# Mutating a nanobody against an archaeal chaperonin

Target, a chaperonin from a Euryarchaeota archaeon: MRVLGNNVLVTQAEAETTTAGGIILQNDISSGNKPAVVISYGNGEEVTKMQLVAENKVFLDWSKSMPVELDGLKCAVIDCQHIKLIIE

Starting nanobody, numbered sequentially along the chain: EVQLVESGGGVVQPGGSLRLSCVASRIPLSRSAMAWYRQTPGNQRDWLATILSADLITYADSVKGRFTVSRDNAKNTVYLQMNSLRPEDTALYYCRDSVRDYWGQGTLVTVSS

Computed backbone of the complex, before any changes:
Amino acid sequence: MRVLGNNVLVTQAEAETTTAGGIILQNDISSGNKPAVVISYGNGEEVTKMQLVAENKVFLDWSKSMPVELDGLKCAVIDCQHIKLIIE
Amino acid sequence: EVQLVESGGGVVQPGGSLRLSCVASRIPLSRSAMAWYRQTPGNQRDWLATILSADLITYADSVKGRFTVSRDNAKNTVYLQMNSLRPEDTALYYCRDSVRDYWGQGTLVTVSS
Repeated sequence: MRVLGNNVLVTQAEAETTTAGGIILQNDISSGNKPAVVISYGNGEEVTKMQLVAENKVFLDWSKSMPVELDGLKCAVIDCQHIKLIIE
Repeated sequence: EVQLVESGGGVVQPGGSLRLSCVASRIPLSRSAMAWYRQTPGNQRDWLATILSADLITYADSVKGRFTVSRDNAKNTVYLQMNSLRPEDTALYYCRDSVRDYWGQGTLVTVSS
């Protein structure tokens, strides 16, 4: 697969809690401002300027993301303009 | 060219354990999402587990608690530790590079009494 333009493929950082009954509420991921982990990114001029590397953690506006699933991982694609902070 | 090579399959009794290995060439596994799948004849491949390059591992419900994925970056190898094996775990086991869409050739696991 190839990420296009100025987009970035991310996944959520590991959640600290699991429910005791194995029930996962779909809105729990939105209840905190948890960082995303960068998986891949496009070749666009703007995303290239960010100098991202794989495994960077970022804070982004999740409302601007498009959800995708990658082999059981819940991921998202987002334009780099909606990434607000890069950790490290 | 990228190659993924699985190994460690064999015949084991029910309740037994096996550790499968997936060695990659020409790419560092530490920078990719790696997945394990299995397949029985006439069926589609079933997803088992995925390890992202750092901290994130996810499992299918059918193997959660019995199978563990790990990675050794120095050996460029991903492992699948399979415990409490059952006859229904008999299959050809594949590793996959999820980002680059590469598959290994598979390693056969047979669980029989």

All structures and binding effects here came from computation, and none was measured.

## Candidate 1

Mutating the nanobody's threonine 50 to glutamate had a strongly negative predicted effect. In CDR2, Thr50 had hydrogen-bonded to the backbone of target Asp71 and packed against target Leu73. The mutant had no reliable pose, plausibly because it put a longer, negative side chain beside an aspartate. The starting design remained the current lead.

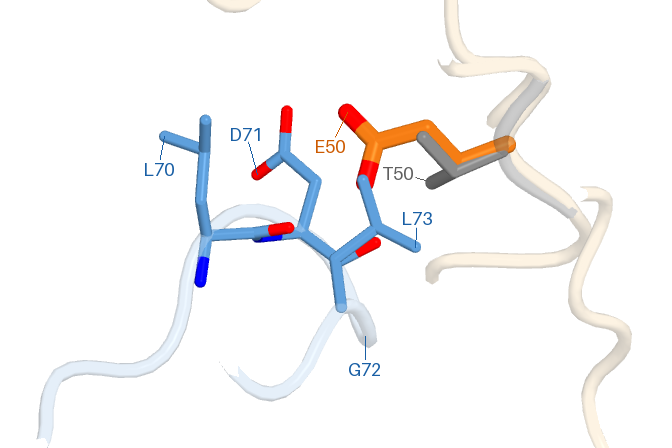
Threonine 50 to glutamate, overlaid on the earlier pose near target Asp71 and Leu73, with the old side chain gray, the new one orange and target residues blue. In every panel, a dashed line is a polar contact in that particular model; the discussion ignores those that don't recur across predictions.

## Candidate 2

Aspartate 55 to histidine and serine 98 to asparagine were made together, and the predicted effect was strongly negative. Asp55 in CDR2 had only grazed target Glu14, whereas Ser98 in CDR3 had packed on target Leu70 and Asp71 and hydrogen-bonded to the latter. No dependable pose emerged. Ser98 had more to lose, but neither mutation was tested alone.

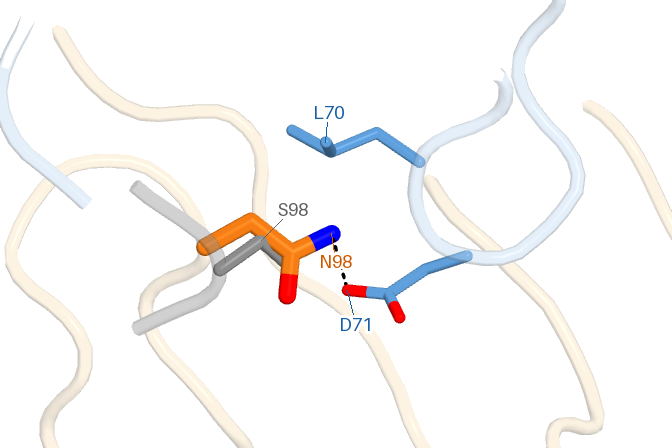
Serine 98 to asparagine, with target Leu70 and Asp71.

## Candidate 3

For serine 98 to phenylalanine, the predicted effect was negative, and the complex could not be modelled with confidence. Phenylalanine has no hydroxyl to offer target Asp71, and its ring may have been too large for the space Ser98 filled.

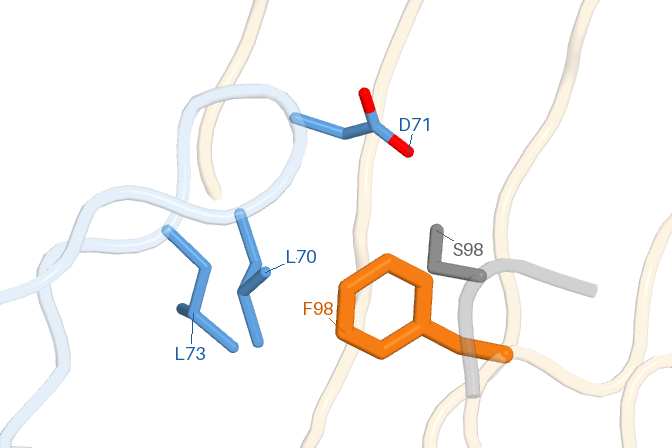
Serine 98 to phenylalanine, with target Leu70, Asp71 and Leu73.

## Candidate 4

Changing alanine 35 to glutamine also had a negative predicted effect. Ala35 in CDR1 had rested against target Asp71. With glutamine the pose became uncertain, suggesting little room for a longer side chain.

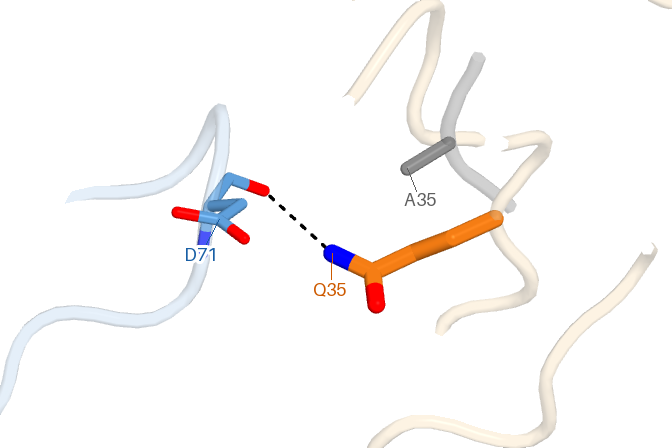
Alanine 35 to glutamine, with target Asp71.

## Candidate 5

Leucine 52 to valine was about neutral in its predicted effect. Leu52 in CDR2 had packed on target Val37 and Ile39, while valine reached Thr11, Ile39 and Leu73. Elsewhere, nanobody Leu56 left target Ala13 and nanobody Ser98 left target Leu70. The gains and losses apparently balanced, and the current lead was unchanged.

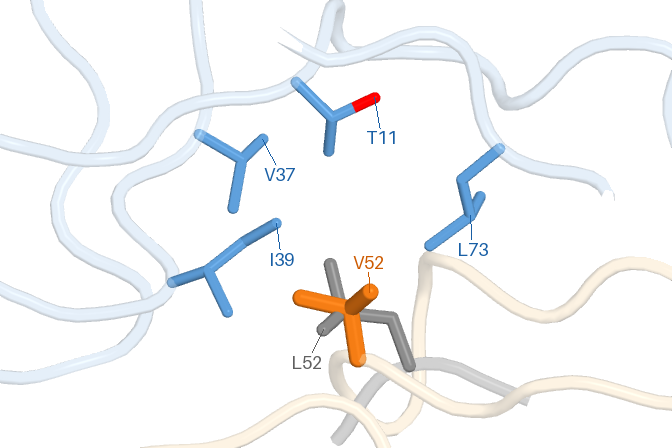
Leucine 52 to valine, with target Thr11, Val37, Ile39 and Leu73.

## Candidate 6

Serine 30 to threonine, combined with threonine 50 to aspartate, had a strongly negative predicted effect and left no trustworthy pose. Ser30 in CDR1 had merely brushed target Glu55. An acid at position 50, beside target Asp71, was the likelier cause given candidate 1, although this pair could not establish that.

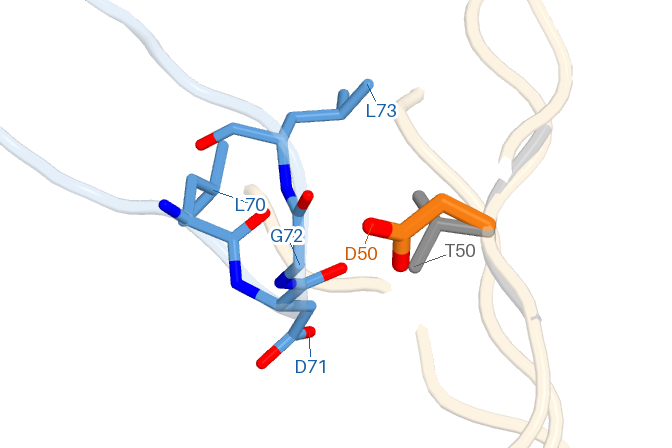
Threonine 50 to aspartate, overlaid on the earlier pose near target Asp71 and Leu73.

## Candidate 7

With alanine 33 to leucine, the predicted effect was positive. Ala33 in CDR1 had hardly reached target Leu70 and Leu73, but leucine packed on both and on Ile39, probably filling a hydrophobic gap.

Nanobody Arg31 gained a hydrogen bond to the backbone of target Ala54, and both it and Leu52 now packed on target Glu55. Leu52 gave up target Ile39, and Leu56 lost target Ala13. This candidate became the current lead.

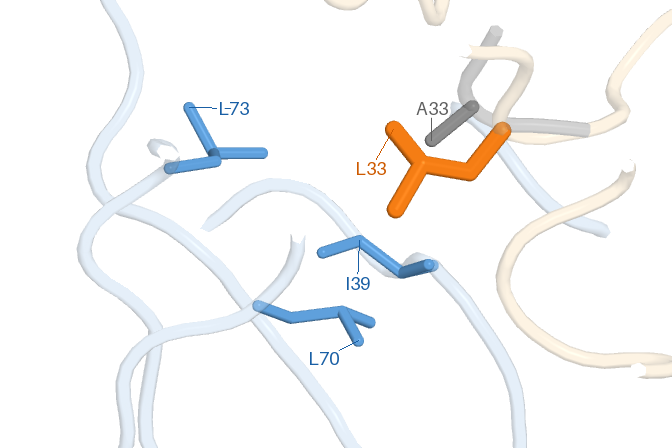
Alanine 33 to leucine, with target Ile39, Leu70 and Leu73.

## Candidate 8

The predicted effect of leucine 56 to aspartate was strongly negative. Leu56 in CDR2 had lain against target Thr11 and Val37, and the mutant could not be placed reliably. A charged group is costly to bury against such a largely nonpolar surface, which may explain the result.

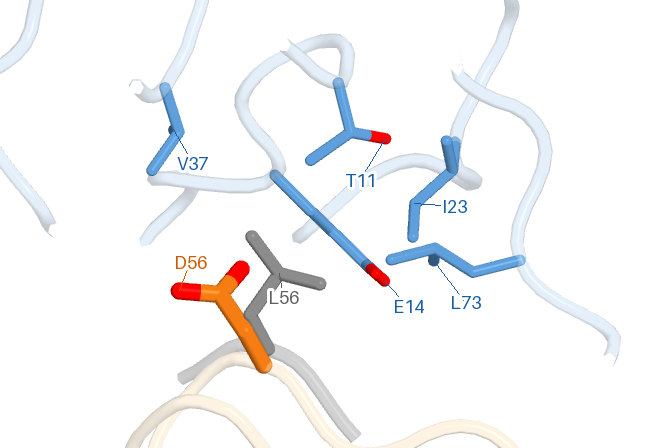
Leucine 56 to aspartate, overlaid on the earlier pose near target Thr11 and Val37.

## Candidate 9

Serine 98 to threonine had an essentially neutral predicted effect. Threonine kept a hydroxyl and the hydrogen bond to target Asp71, and packed on that residue instead of Leu70. Nanobody Leu33 also lost target Leu70. The mutation seemed tolerated, but candidate 7 stayed the current lead.

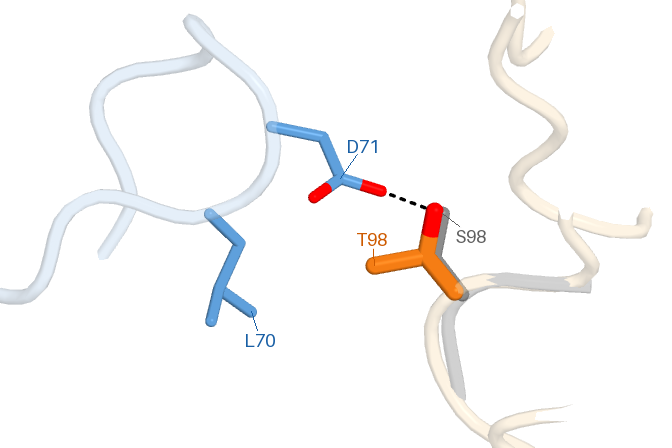
Serine 98 to threonine, with target Leu70 and Asp71.

## Candidate 10

Replacing threonine 58 with leucine gave a negative predicted effect. Thr58 in CDR2 had packed on target Leu73. The pose shifted, leaving leucine only skimming target Ile39 and Ser40. Nanobody Leu56 lost target Thr11, and nanobody Arg71 lost a salt bridge to target Glu55. The larger side chain may not have fitted the original arrangement.

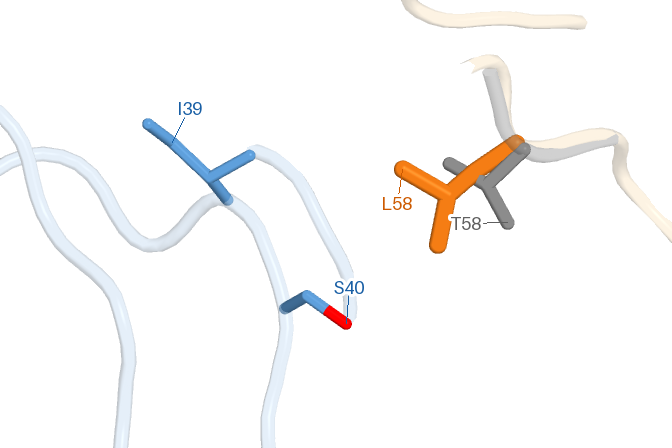
Threonine 58 to leucine, with the old nanobody overlaid on the new pose near target Ile39 and Ser40.

## Candidate 11

Leucine 52 to histidine came out strongly negative in its predicted effect. Leucine had packed on target Glu55, and histidine added Val37 and Ile39. However, nanobody Arg31 lost its hydrogen bond to target Ala54 and its packing on Glu55, while nanobody Val99 left target Ser40. The polar ring may have suited the hydrophobic patch poorly and unsettled its neighbours.

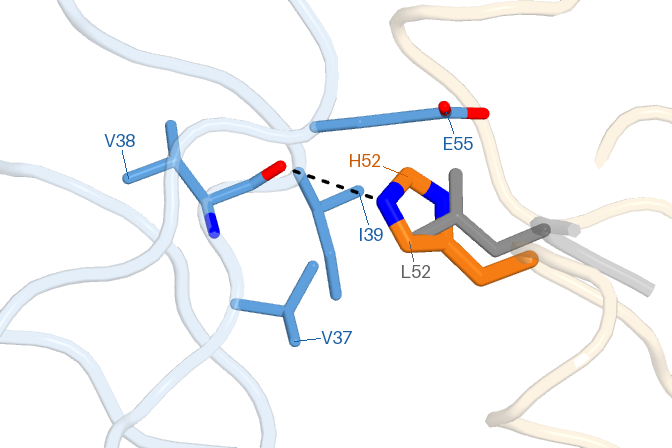
Leucine 52 to histidine, with target Val37, Ile39 and Glu55.

## Candidate 12

Together, aspartate 55 to asparagine and leucine 56 to methionine had a negative predicted effect. Position 55 made no lasting contact in either form. Met56 kept target Thr11 but exchanged Val37 for Ala13, and nanobody Arg31 gained packing on target Ala54. Losing Val37 may have mattered, though the two mutations were not separated.

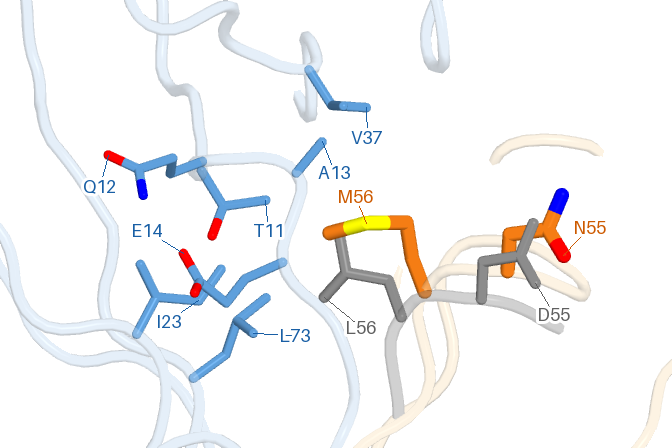
Leucine 56 to methionine and aspartate 55 to asparagine, with target Thr11, Ala13 and Val37 among the residues drawn.

## Candidate 13

When arginine 31 to leucine was paired with serine 53 to aspartate, the predicted effect was strongly negative. Arg31 had hydrogen-bonded to the backbone of target Ala54 and packed on Glu55, whereas leucine only packed on Ala54. In CDR2, Ser53 had also touched target Glu55, but aspartate made no stable contact. Nanobody Leu56 regained target Ala13, and Val99 lost target Ser40. Both mutations made the nanobody more negative near a glutamate, so either could have contributed.

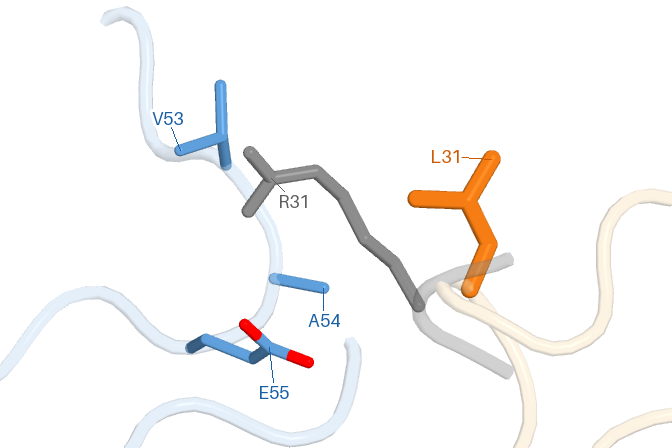
Arginine 31 to leucine, with target Val53, Ala54 and Glu55.

## Candidate 14

Leucine 56 to valine, along with serine 98 to threonine, had a positive predicted effect. The pose shifted, and Val56 packed on target Val37 and Leu73, where leucine had touched Thr11 and Val37. Thr98 kept the hydrogen bond to target Asp71 and packed there rather than on Leu70, which nanobody Leu33 also lost.

Since Thr98 alone had been neutral, the gain probably came from the compact valine, by itself or in combination. Both mutations went into the current lead.

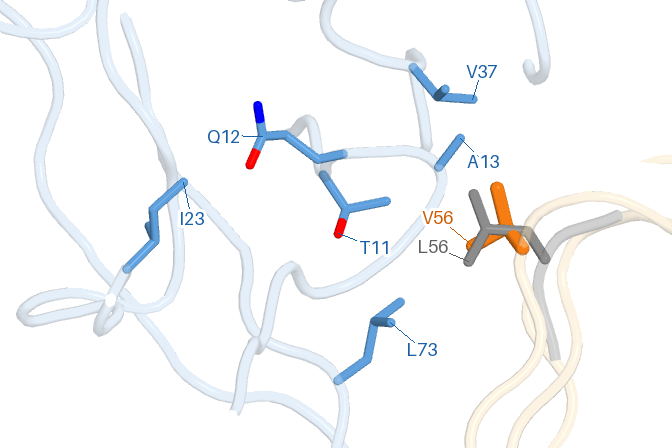
Leucine 56 to valine, with target Thr11, Val37 and Leu73 among the residues drawn.

## Candidate 15

For leucine 52 to tyrosine, the predicted effect was negative. Leucine had touched target Glu55, while tyrosine packed on Val37, Val38, Ile39 and Glu55 and hydrogen-bonded to the backbones of Val38 and Glu55. Its neighbours lost out, however: Arg31 no longer bonded to target Ala54, Leu33 left target Ile39, and Ser53 left target Glu55. As with histidine, a ring seemed to gain contacts at the expense of surrounding residues.

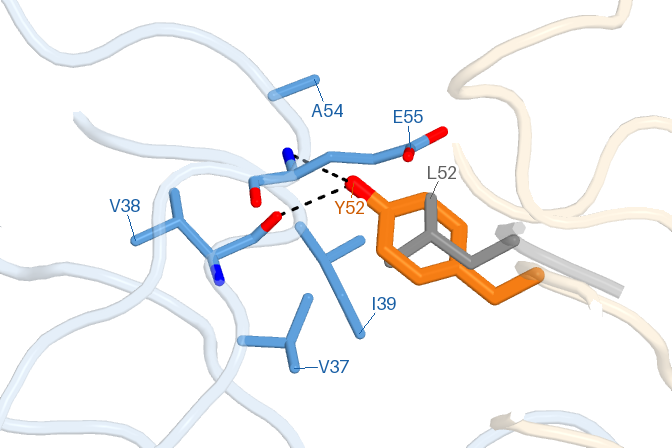
Leucine 52 to tyrosine, with target Val37, Val38, Ile39 and Glu55.

## Candidate 16

Mutating valine 99 to leucine produced a positive predicted effect. This CDR3 position kept its backbone-to-backbone hydrogen bond and packing with target Met1, while trading Ser40 for Leu9. The longer side chain probably benefited from reaching a hydrophobic partner. This candidate became the current lead.

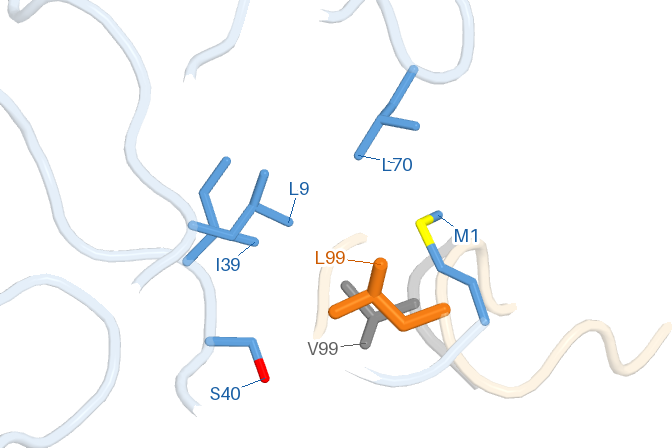
Valine 99 to leucine, with target Met1, Leu9 and Ser40 among the residues drawn.

## Candidate 17

The predicted effect of threonine 58 to phenylalanine with leucine 99 to methionine was strongly negative. Met99 kept leucine's contacts. Phe58 retained target Leu73 and added Thr11, Ala13, Glu14 and Ala15 as the pose shifted.

Nanobody Trp47 gained target Leu73, and Ser53 hydrogen-bonded to target Glu55. But Arg31 lost packing on target Ala54, Ala35 left target Asp71, and Thr50 switched its hydrogen bond from that aspartate's backbone to its side chain. Bulk at position 58 was a plausible cause, as in candidate 10, but was not isolated here.

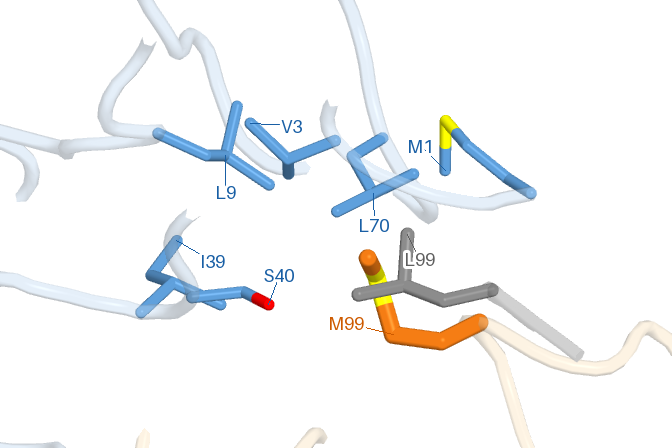
Leucine 99 to methionine, with target Met1 and Leu9 among the residues drawn.

## The final design and what the target wants

Candidate 16 was the best overall, carrying Leu33, Val56, Thr98 and Leu99. It was predicted to be far better than the start, with moderate confidence in its interface.

Final sequence: EVQLVESGGGVVQPGGSLRLSCVASRIPLSRSLMAWYRQTPGNQRDWLATILSADVITYADSVKGRFTVSRDNAKNTVYLQMNSLRPEDTALYYCRDTLRDYWGQGTLVTVSS

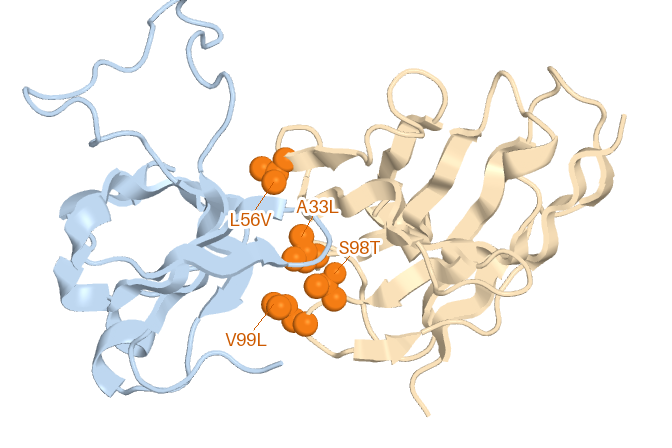
The final complex, with the target pale blue, the nanobody pale orange and side chains that differ from the start as orange spheres.

The predictions favored a close fit around target Asp71. Nanobody Arg96 supplied a salt bridge, Tyr37 and Thr98 hydrogen-bonded to it, Trp47 and Thr50 bonded to its backbone, and Ala35 packed against it. Tyr37, Trp47 and Arg96 were never varied. Position 98 did best with a small hydroxyl side chain, and position 35 with alanine.

For the target's hydrophobic surface, the predictions favored branched aliphatic residues: Leu33 against Ile39 and Leu73, Leu52 against Ile39, Val56 against Val37 and Leu73, and Leu99 against Met1 and Leu9. The small Thr58 rested on target Leu73, while Arg31 and Ser53 covered the target's Val53 to Glu55 stretch.

The predictions argued against acids at nanobody positions 50 and 56, rings at 52 and 98, and larger residues at 35 and 58. Extra contacts at one position were a poor guide when they came with losses at its neighbours.